User: The target is a DUF3081 family protein from Shewanella, or possibly one domain of it. Its sequence is: MKNEIDIQWVLRVVNKINAEGEKLDGGYKLNGLTVTSDLEGYNISIEDGRCSLHIGFHNVYDFDYPDASAIENFMARMRQVASSTAD
The starting antibody Fv is: VH: QVQLVQSGAEVKKPGSSVKVSCKASGGTFSNKILSWVRQAPGQGLEWMGWINISSGSANYAQKFQGRVIITADESSNTAYMELNSLKSEDTAVYYCAKEVEVKVEKGGKLEDGLEVIWGQGTMVTVSS VL: DIVLTQTPLSLPVSLGDQASISCRSSQSFELSEWLVQYHWYLQKPGQSPKLLIYKASNRASGVPDRFSGSGSGTDFTLKISRVEAEDLGVYFCSQRFFNSAITFGAGTKLELK

This is the structural model for those sequences.
Amino acid sequence: MKNEIDIQWVLRVVNKINAEGEKLDGGYKLNGLTVTSDLEGYNISIEDGRCSLHIGFHNVYDFDYPDASAIENFMARMRQVASSTAD
Amino acid sequence: QVQLVQSGAEVKKPGSSVKVSCKASGGTFSNKILSWVRQAPGQGLEWMGWINISSGSANYAQKFQGRVIITADESSNTAYMELNSLKSEDTAVYYCAKEVEVKVEKGGKLEDGLEVIWGQGTMVTVSS
Amino acid sequence: DIVLTQTPLSLPVSLGDQASISCRSSQSFELSEWLVQYHWYLQKPGQSPKLLIYKASNRASGVPDRFSGSGSGTDFTLKISRVEAEDLGVYFCSQRFFNSAITFGAGTKLELK
């Protein structure tokens, strides 16, 4: 797999979801993406119901997905948030 | 309640090394991250680095990169900070510190909250 | 490198006064409070620092409600509604963005006039 996750870009998307998204118990939701964090703020998870992206210590990430279609949908939701004019 | 107990004060000569220990007791850790922070006499706090106690992975402030080694022994709940090539400006109190999840009373309810537990500090004096 | 600028560096008070301490981050863009960890500490002479406020506005366990934290973007404030003798000491702010290094402010000494 040659498609590495751009952690800095992901964190910019997370920042928009946190700033503009709906507050949930323990997280925020925007555009079908739910972001959560541990209390200490060392771990972040981003989920859309089929995919789960976890970023932890040293920016090590774990991306869990069932198939390529799920990845494409997850990334489309991410890009839609990233292209928001609200920033 | 978690307590952090550090090794005793040390007097060192320039060019030598010091290794300070920090032992955790009295609780379960909500995460495995432990930091080292120092404070020169009459000065502010300076973060040196942290370690994930479980994995042994450490990260250092750029100022200390190449001189500091942070390690841990999970089985004994002890972290160590070794500072090499000591200079007089390294004279300081050295603290270990750890964030922990605790229950906080808020409006008569217990909720999840954050606490930072600090060791008692270890004075390291570097003089010729 | 991130710099936290605390003001004032020294704050003389009488007991019962209100007190306000500011912390400003050199962070170049505004971050949500969720991604940035701003904390406030009190250090009394001869003691280790003690956490007062975590994540900008949350009081730590056992911290009286006369302490409050607030702020947005890069400007953060600690307020004490009525200063008591036990509140005297040096106050530090700190910042961490996610997994980045921790930065401390230079400190504010709260002391009697």
Where do they meet?

Reply: The site combines a target helix around Asn15, a loop around Glu40 and a strand region around Phe57. Antibody residues are labelled heavy or light and numbered sequentially along each chain; unlabelled residues are the target's. Every structure and effect on binding here is a model's prediction, not a measurement.

User: The first round is heavy Glu101Ala. The glutamate lies against Leu39, close to Glu40. What happens?

Reply: Predicted affinity increases greatly, making this the running best. Alanine still touches Leu39 and adds a backbone hydrogen bond with Glu40. Removing repulsion between neighbouring negative charges probably explains the gain.

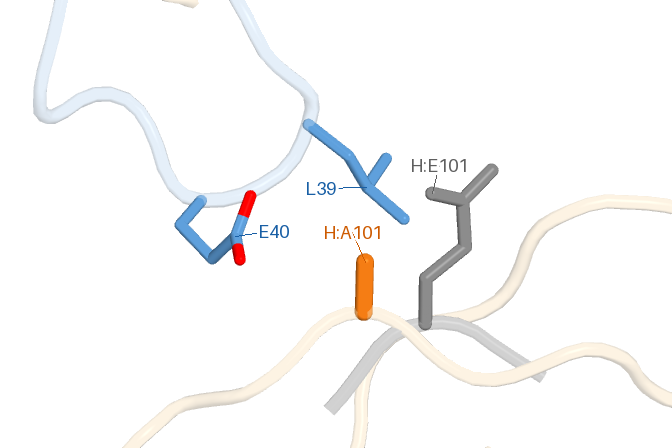
Heavy Glu101Ala beside Leu39 and Glu40, with the old side chain gray, the new one orange and target residues blue. Dashes in these pictures mark polar contacts in a single prediction; the description keeps to bonds found in a majority of the models.

User: Light Ser32 hydrogen-bonds to Asn15 and Asn18. What about Ser32Phe?

Reply: This design is predicted to bind worse and is dropped. The ring sits against Leu11 and Arg12, while light Leu31 gains a backbone bond to Asn15. The new packing apparently fails to repay the loss of serine's bonds.

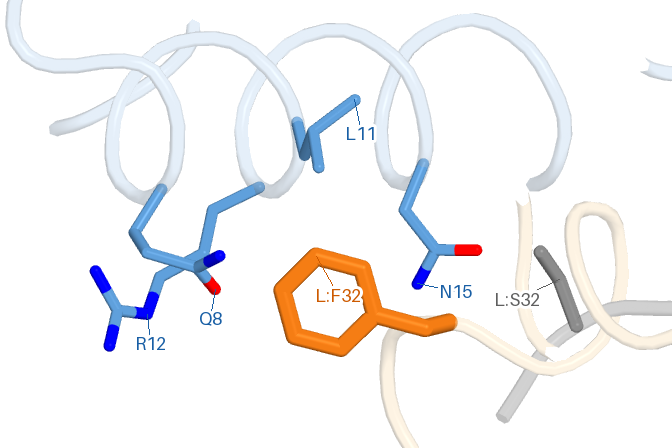
Light Ser32Phe near Leu11, Arg12 and Asn15, with the old binder overlaid on the new pose.

User: And light Ser32Phe together with light Leu31Gly, where the leucine only grazes Asn15?

Reply: The pair is expected to enhance affinity and joins the running best. Phenylalanine again meets Leu11 and Arg12, and glycine's backbone bonds to Asn15. Leucine makes that bond in the previous round too, so glycine's advantage may be the flexibility to accommodate the ring. Glycine without the phenylalanine is untested.

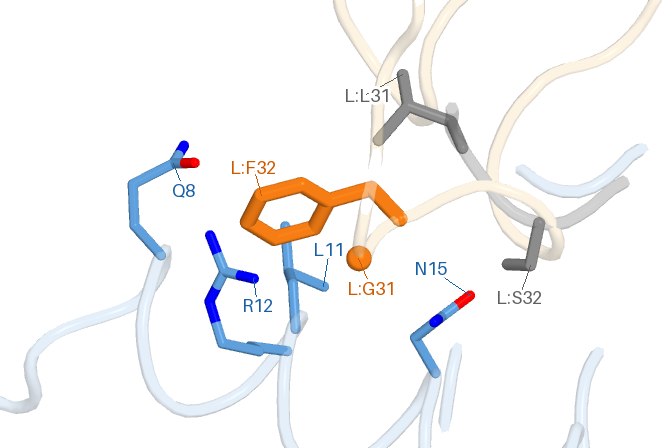
Light Leu31Gly and Ser32Phe near Leu11, Arg12 and Asn15, with the old binder overlaid on the new pose.

User: Light Asn99 touches Tyr42 and bonds to the backbone of Tyr42 and Gly56. How does Asn99Arg fare?

Reply: It is far less likely to bind, by the model, so asparagine stays. Arginine keeps those bonds and also reaches Asn43 and Phe57, but heavy Asn31 and heavy Trp50 lose contact with Tyr42. The longer side chain may crowd the place where both chains meet the target.

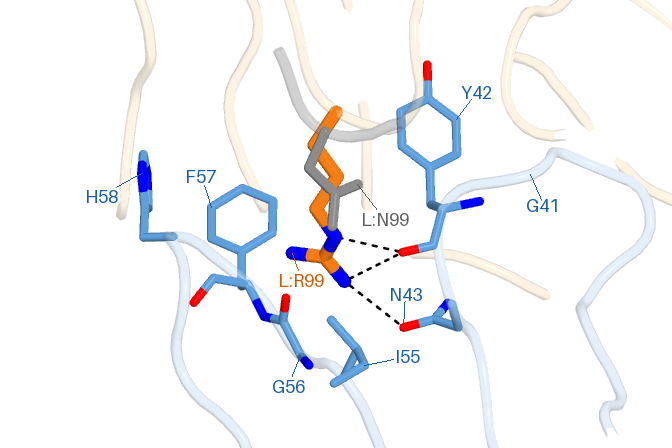
Light Asn99Arg among Tyr42, Asn43, Gly56 and Phe57.

User: Light Trp34 rests against Asn18, with a backbone bond to Asn15. What does Trp34Thr do?

Reply: Predicted affinity increases, and the substitution is carried forward. Threonine keeps the backbone bond, nestles against both asparagines and hydrogen-bonds to each. A compact hydroxyl-bearing side chain seems to suit these amides better than a bulky ring.

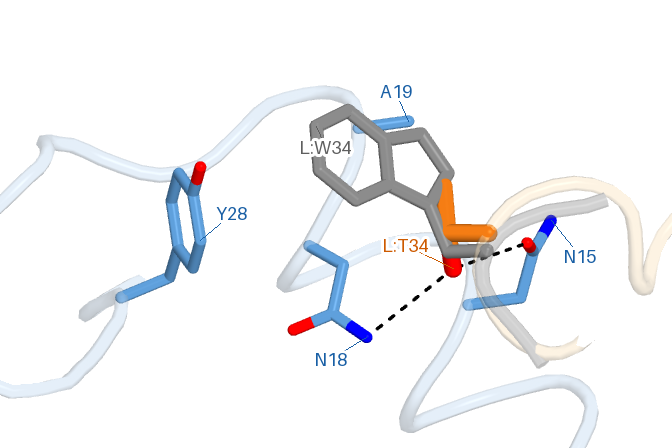
Light Trp34Thr beside Asn15 and Asn18.

User: Suppose that threonine gives way in light Thr34Gln, alongside light Tyr38Arg, whose tyrosine has no stable target contact.

Reply: Together they are expected to reduce affinity, and neither is kept. Glutamine extends to Ala19 but lacks threonine's side-chain bonds, while the arginine makes no lasting contact. The missing bonds are a plausible cause, though the substitutions cannot be separated.

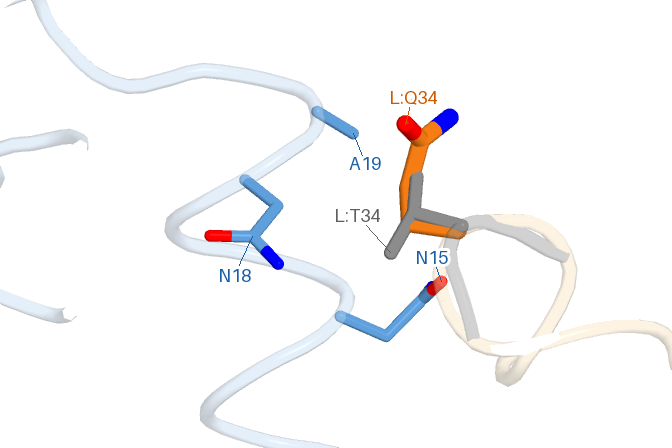
Light Thr34Gln beside Asn15, Asn18 and Ala19.

User: Heavy Asn59 leans on His58. What about Asn59Asp?

Reply: Predicted affinity is about the same, so the running best stands. Aspartate adds a hydrogen bond to His58, perhaps worth little because water competes for the same groups.

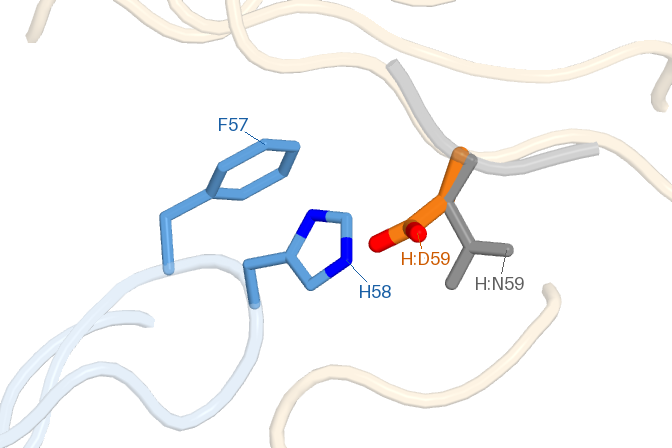
Heavy Asn59Asp near Phe57 and His58.

User: Heavy Ser57 hydrogen-bonds to His58. How does Ser57Met compare?

Reply: It is predicted to bind about as well, and serine stays. Methionine exchanges the bond for packing against His58 and Val60, apparently an even trade.

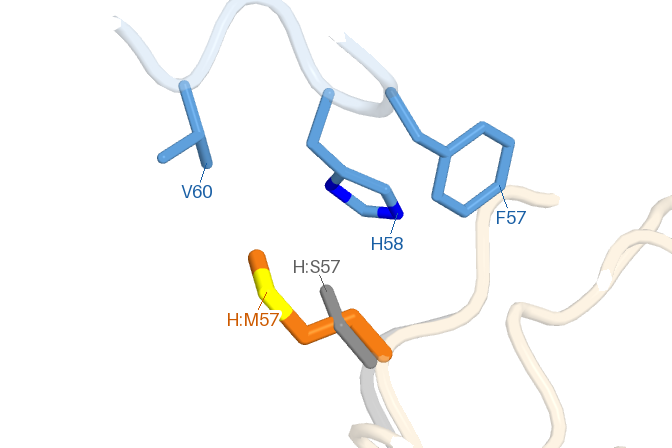
Heavy Ser57Met near His58 and Val60.

User: Light Phe98 contacts Leu11, Tyr42, Ile44 and Ile55. What follows from Phe98Leu?

Reply: Predicted affinity decreases, so phenylalanine remains. Leucine reaches only Leu11, and light Arg96 and light Asn99 lose bonds to the backbone of Gly41 and Tyr42, respectively. The ring probably fills this hydrophobic hollow and steadies its neighbours.

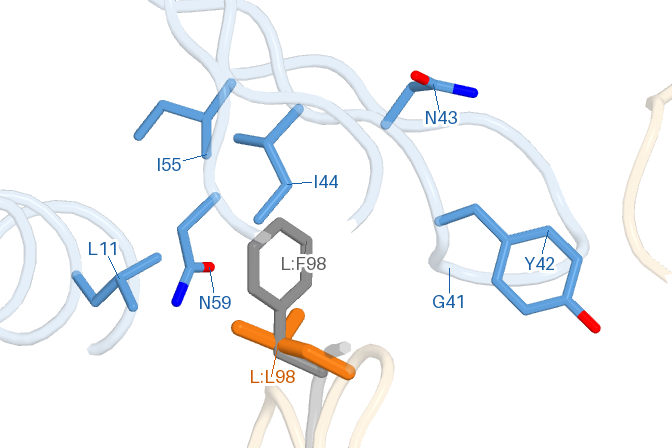
Light Phe98Leu among Leu11, Tyr42, Ile44 and Ile55.

User: Next come light Gly31Arg and light Arg96Gly. The glycine's backbone bonds to Asn15; the arginine touches Tyr42 and bonds to the backbone of Glu40 and Gly41.

Reply: This design is predicted to bind much worse and is set aside. Light Arg31 keeps the Asn15 bond but lies against Arg12, another positive residue. Light Gly96 makes no stable contact, and light Lys55 loses its bond to the Leu39 backbone. Either crowding and repulsion at the helix or a looser hold on the loop could be responsible.

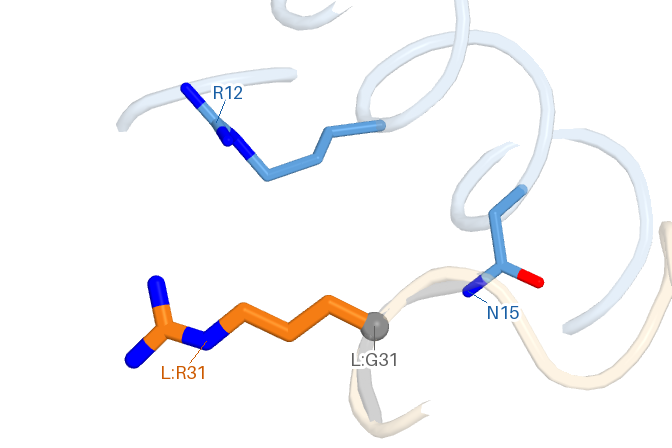
Light Gly31Arg beside Arg12 and Asn15.

User: What about heavy Ser57Ala with light Glu33Gln? The serine bonds to His58, and the glutamate to Asn15 through both backbone and side chain.

Reply: The pair is about as likely to bind, by the model, and is not adopted. Alanine still touches His58, and glutamine keeps only the backbone bond. Neither lost side-chain bond appears essential.

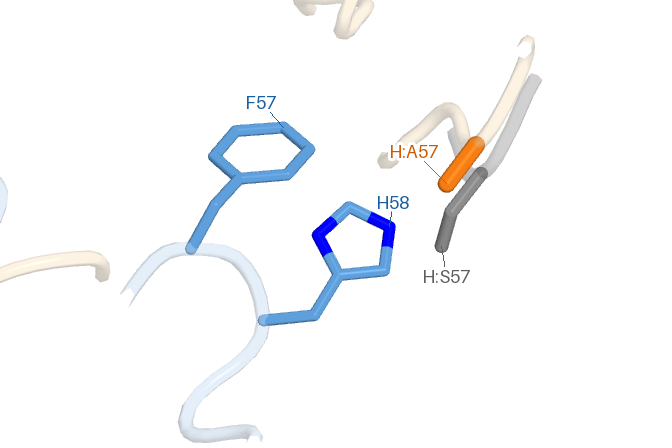
Heavy Ser57Ala near Phe57 and His58.

User: Light Thr34 touches and hydrogen-bonds to Asn15 and Asn18. What does Thr34Ala do?

Reply: Predicted affinity decreases sharply, and threonine stays. Alanine keeps the backbone bond and touches Asn18, but loses the side-chain bonds and the packing against Asn15. Smallness alone seems insufficient here.

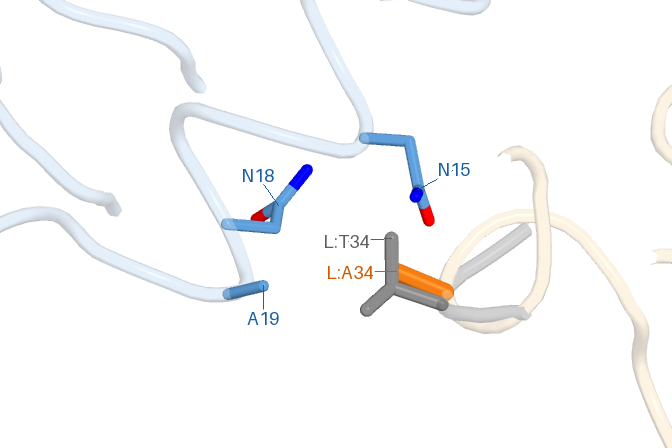
Light Thr34Ala beside Asn15 and Asn18.

User: And light Thr34Pro, replacing the same threonine?

Reply: It is expected to reduce affinity greatly and is discarded. Proline only brushes Asn18, Tyr28 and Ser37, and light Glu33 also loses its bonds to Asn15. With no backbone NH and a constrained ring, proline probably disrupts this whole stretch.

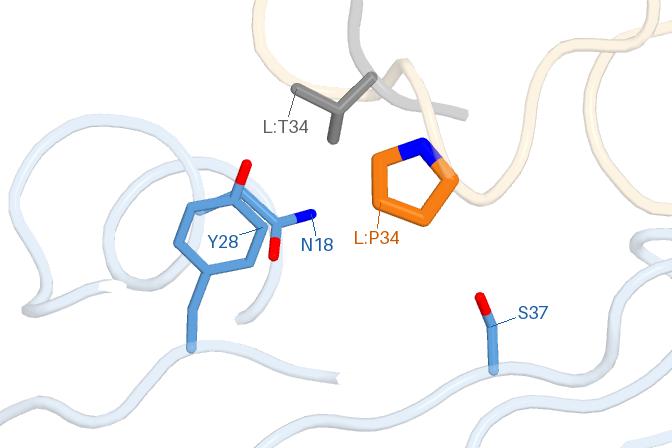
Light Thr34Pro near Asn18, Tyr28 and Ser37, with the old binder overlaid on the new pose.

User: How about light Thr34Asp at that asparagine pair?

Reply: The design is much less likely to bind, by the model, so the running best is unchanged. Aspartate bonds to Asn18 but holds Asn15 only through its backbone. Unlike a hydroxyl, a carboxylate cannot donate hydrogen bonds, and its charge is costly to bury, which may explain the drop.

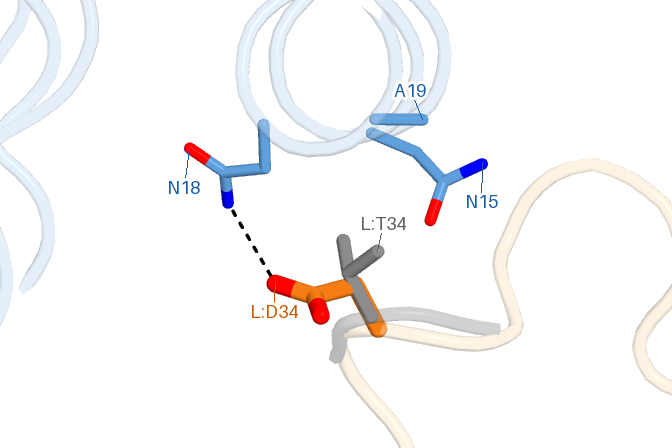
Light Thr34Asp beside Asn15 and Asn18.

User: Light Arg96 touches Tyr42 and bonds to the Glu40 and Gly41 backbone. What happens with Arg96Tyr?

Reply: Predicted affinity holds roughly level, and arginine is retained. Tyrosine lies against Gly41 and bonds to its backbone, while light Gln37 takes over from light Lys55 in bonding to the Leu39 backbone. Positive charge seems optional here if another side chain can engage the loop.

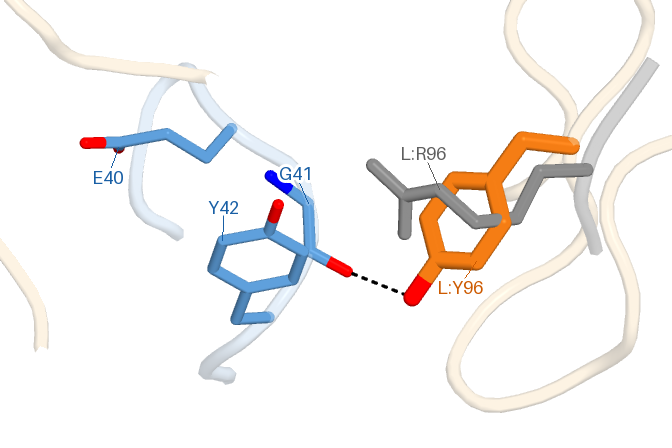
Light Arg96Tyr beside Glu40, Gly41 and Tyr42.

User: Consider heavy Ala101Ser with heavy Gly113Arg. The alanine touches Leu39 and makes a backbone bond with Glu40; the glycine just skims Leu39.

Reply: They are expected to leave affinity essentially unchanged and are not carried forward. Serine reproduces alanine's contacts, and arginine still only skims Leu39. This fits the idea that heavy position 101 suits a small, uncharged residue.

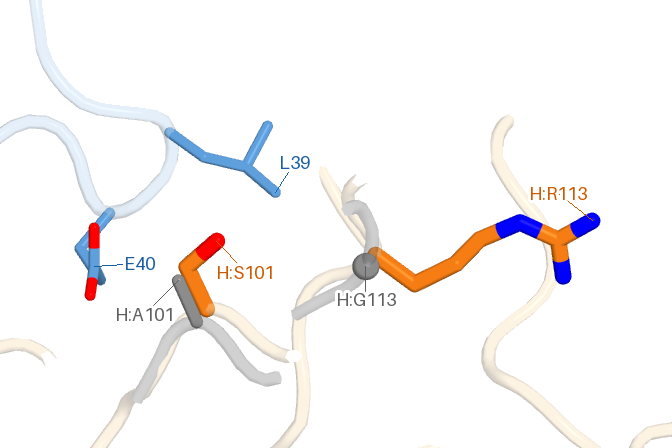
Heavy Ala101Ser and Gly113Arg near Leu39 and Glu40.

User: What about light Leu35Lys with light Asn99Phe? The leucine touches Leu11, and the asparagine bonds to the Tyr42 and Gly56 backbone.

Reply: This combination is predicted to bind far worse, so both are dropped. Lysine leaves Leu11 for Val14 and a bond to Ser37. Phenylalanine contacts Tyr42, Gly56 and Phe57 without asparagine's bonds, and light Phe98 loses Tyr42. Bulk at light position 99 may again be the trouble, but the lysine could contribute.

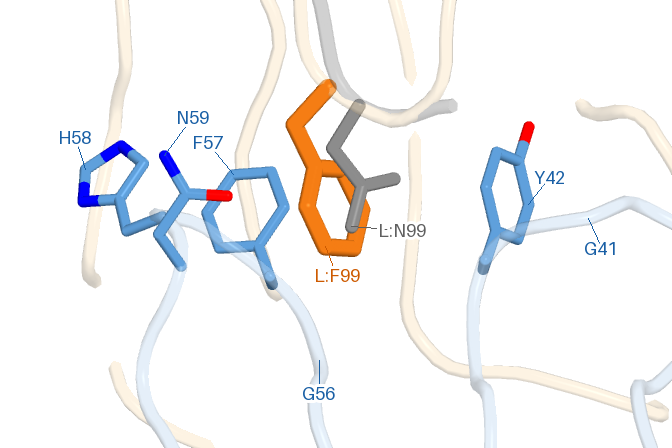
Light Asn99Phe among Tyr42, Gly56 and Phe57.

User: Light Phe32 sits against Leu11 and Arg12. How does Phe32Leu do?

Reply: It is predicted to bind similarly, and phenylalanine stays. Leucine covers the same residues, suggesting that hydrophobic contact matters more here than aromaticity.

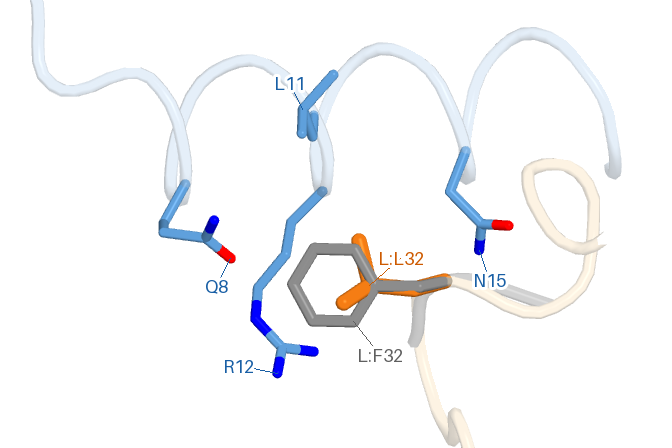
Light Phe32Leu beside Leu11 and Arg12.

User: Which design is best overall?

Reply: The one carrying heavy Glu101Ala with light Leu31Gly, Ser32Phe and Trp34Thr. It is predicted to bind far better than the start, with a confidently modelled interface. Its sequence is: VH: QVQLVQSGAEVKKPGSSVKVSCKASGGTFSNKILSWVRQAPGQGLEWMGWINISSGSANYAQKFQGRVIITADESSNTAYMELNSLKSEDTAVYYCAKEVAVKVEKGGKLEDGLEVIWGQGTMVTVSS VL: DIVLTQTPLSLPVSLGDQASISCRSSQSFEGFETLVQYHWYLQKPGQSPKLLIYKASNRASGVPDRFSGSGSGTDFTLKISRVEAEDLGVYFCSQRFFNSAITFGAGTKLELK

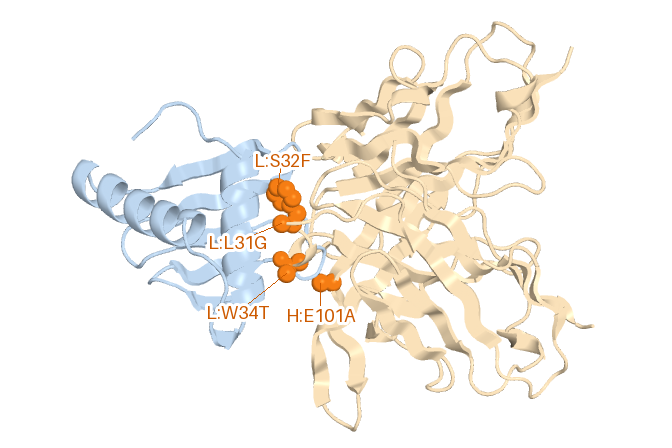
The final complex, with the target pale blue, the binder pale orange and side chains that differ from the start as orange spheres.

User: So what does this target want from a binder?

Reply: At the helix, the predictions favor threonine at light 34, bonding to both Asn15 and Asn18. They also favor phenylalanine or leucine at light 32 against Leu11 and Arg12, with glycine at light 31 beside it.

At the Leu39 and Glu40 loop, they favor a small, uncharged residue at heavy 101, and arginine or tyrosine at light 96 to engage the target backbone. Around Tyr42, they favor phenylalanine at light 98, reaching Leu11, Ile44 and Ile55, and a compact asparagine at light 99. Heavy Ile33 and heavy Trp50 also contact Tyr42 and Phe57, though neither is varied. Heavy 57 and 59, beside His58, tolerate the substitutions tried.

The predictions argue against negative charge at heavy 101, bulk at light 99, shrinking light 98, and replacing threonine at light 34, especially with alanine, proline or aspartate.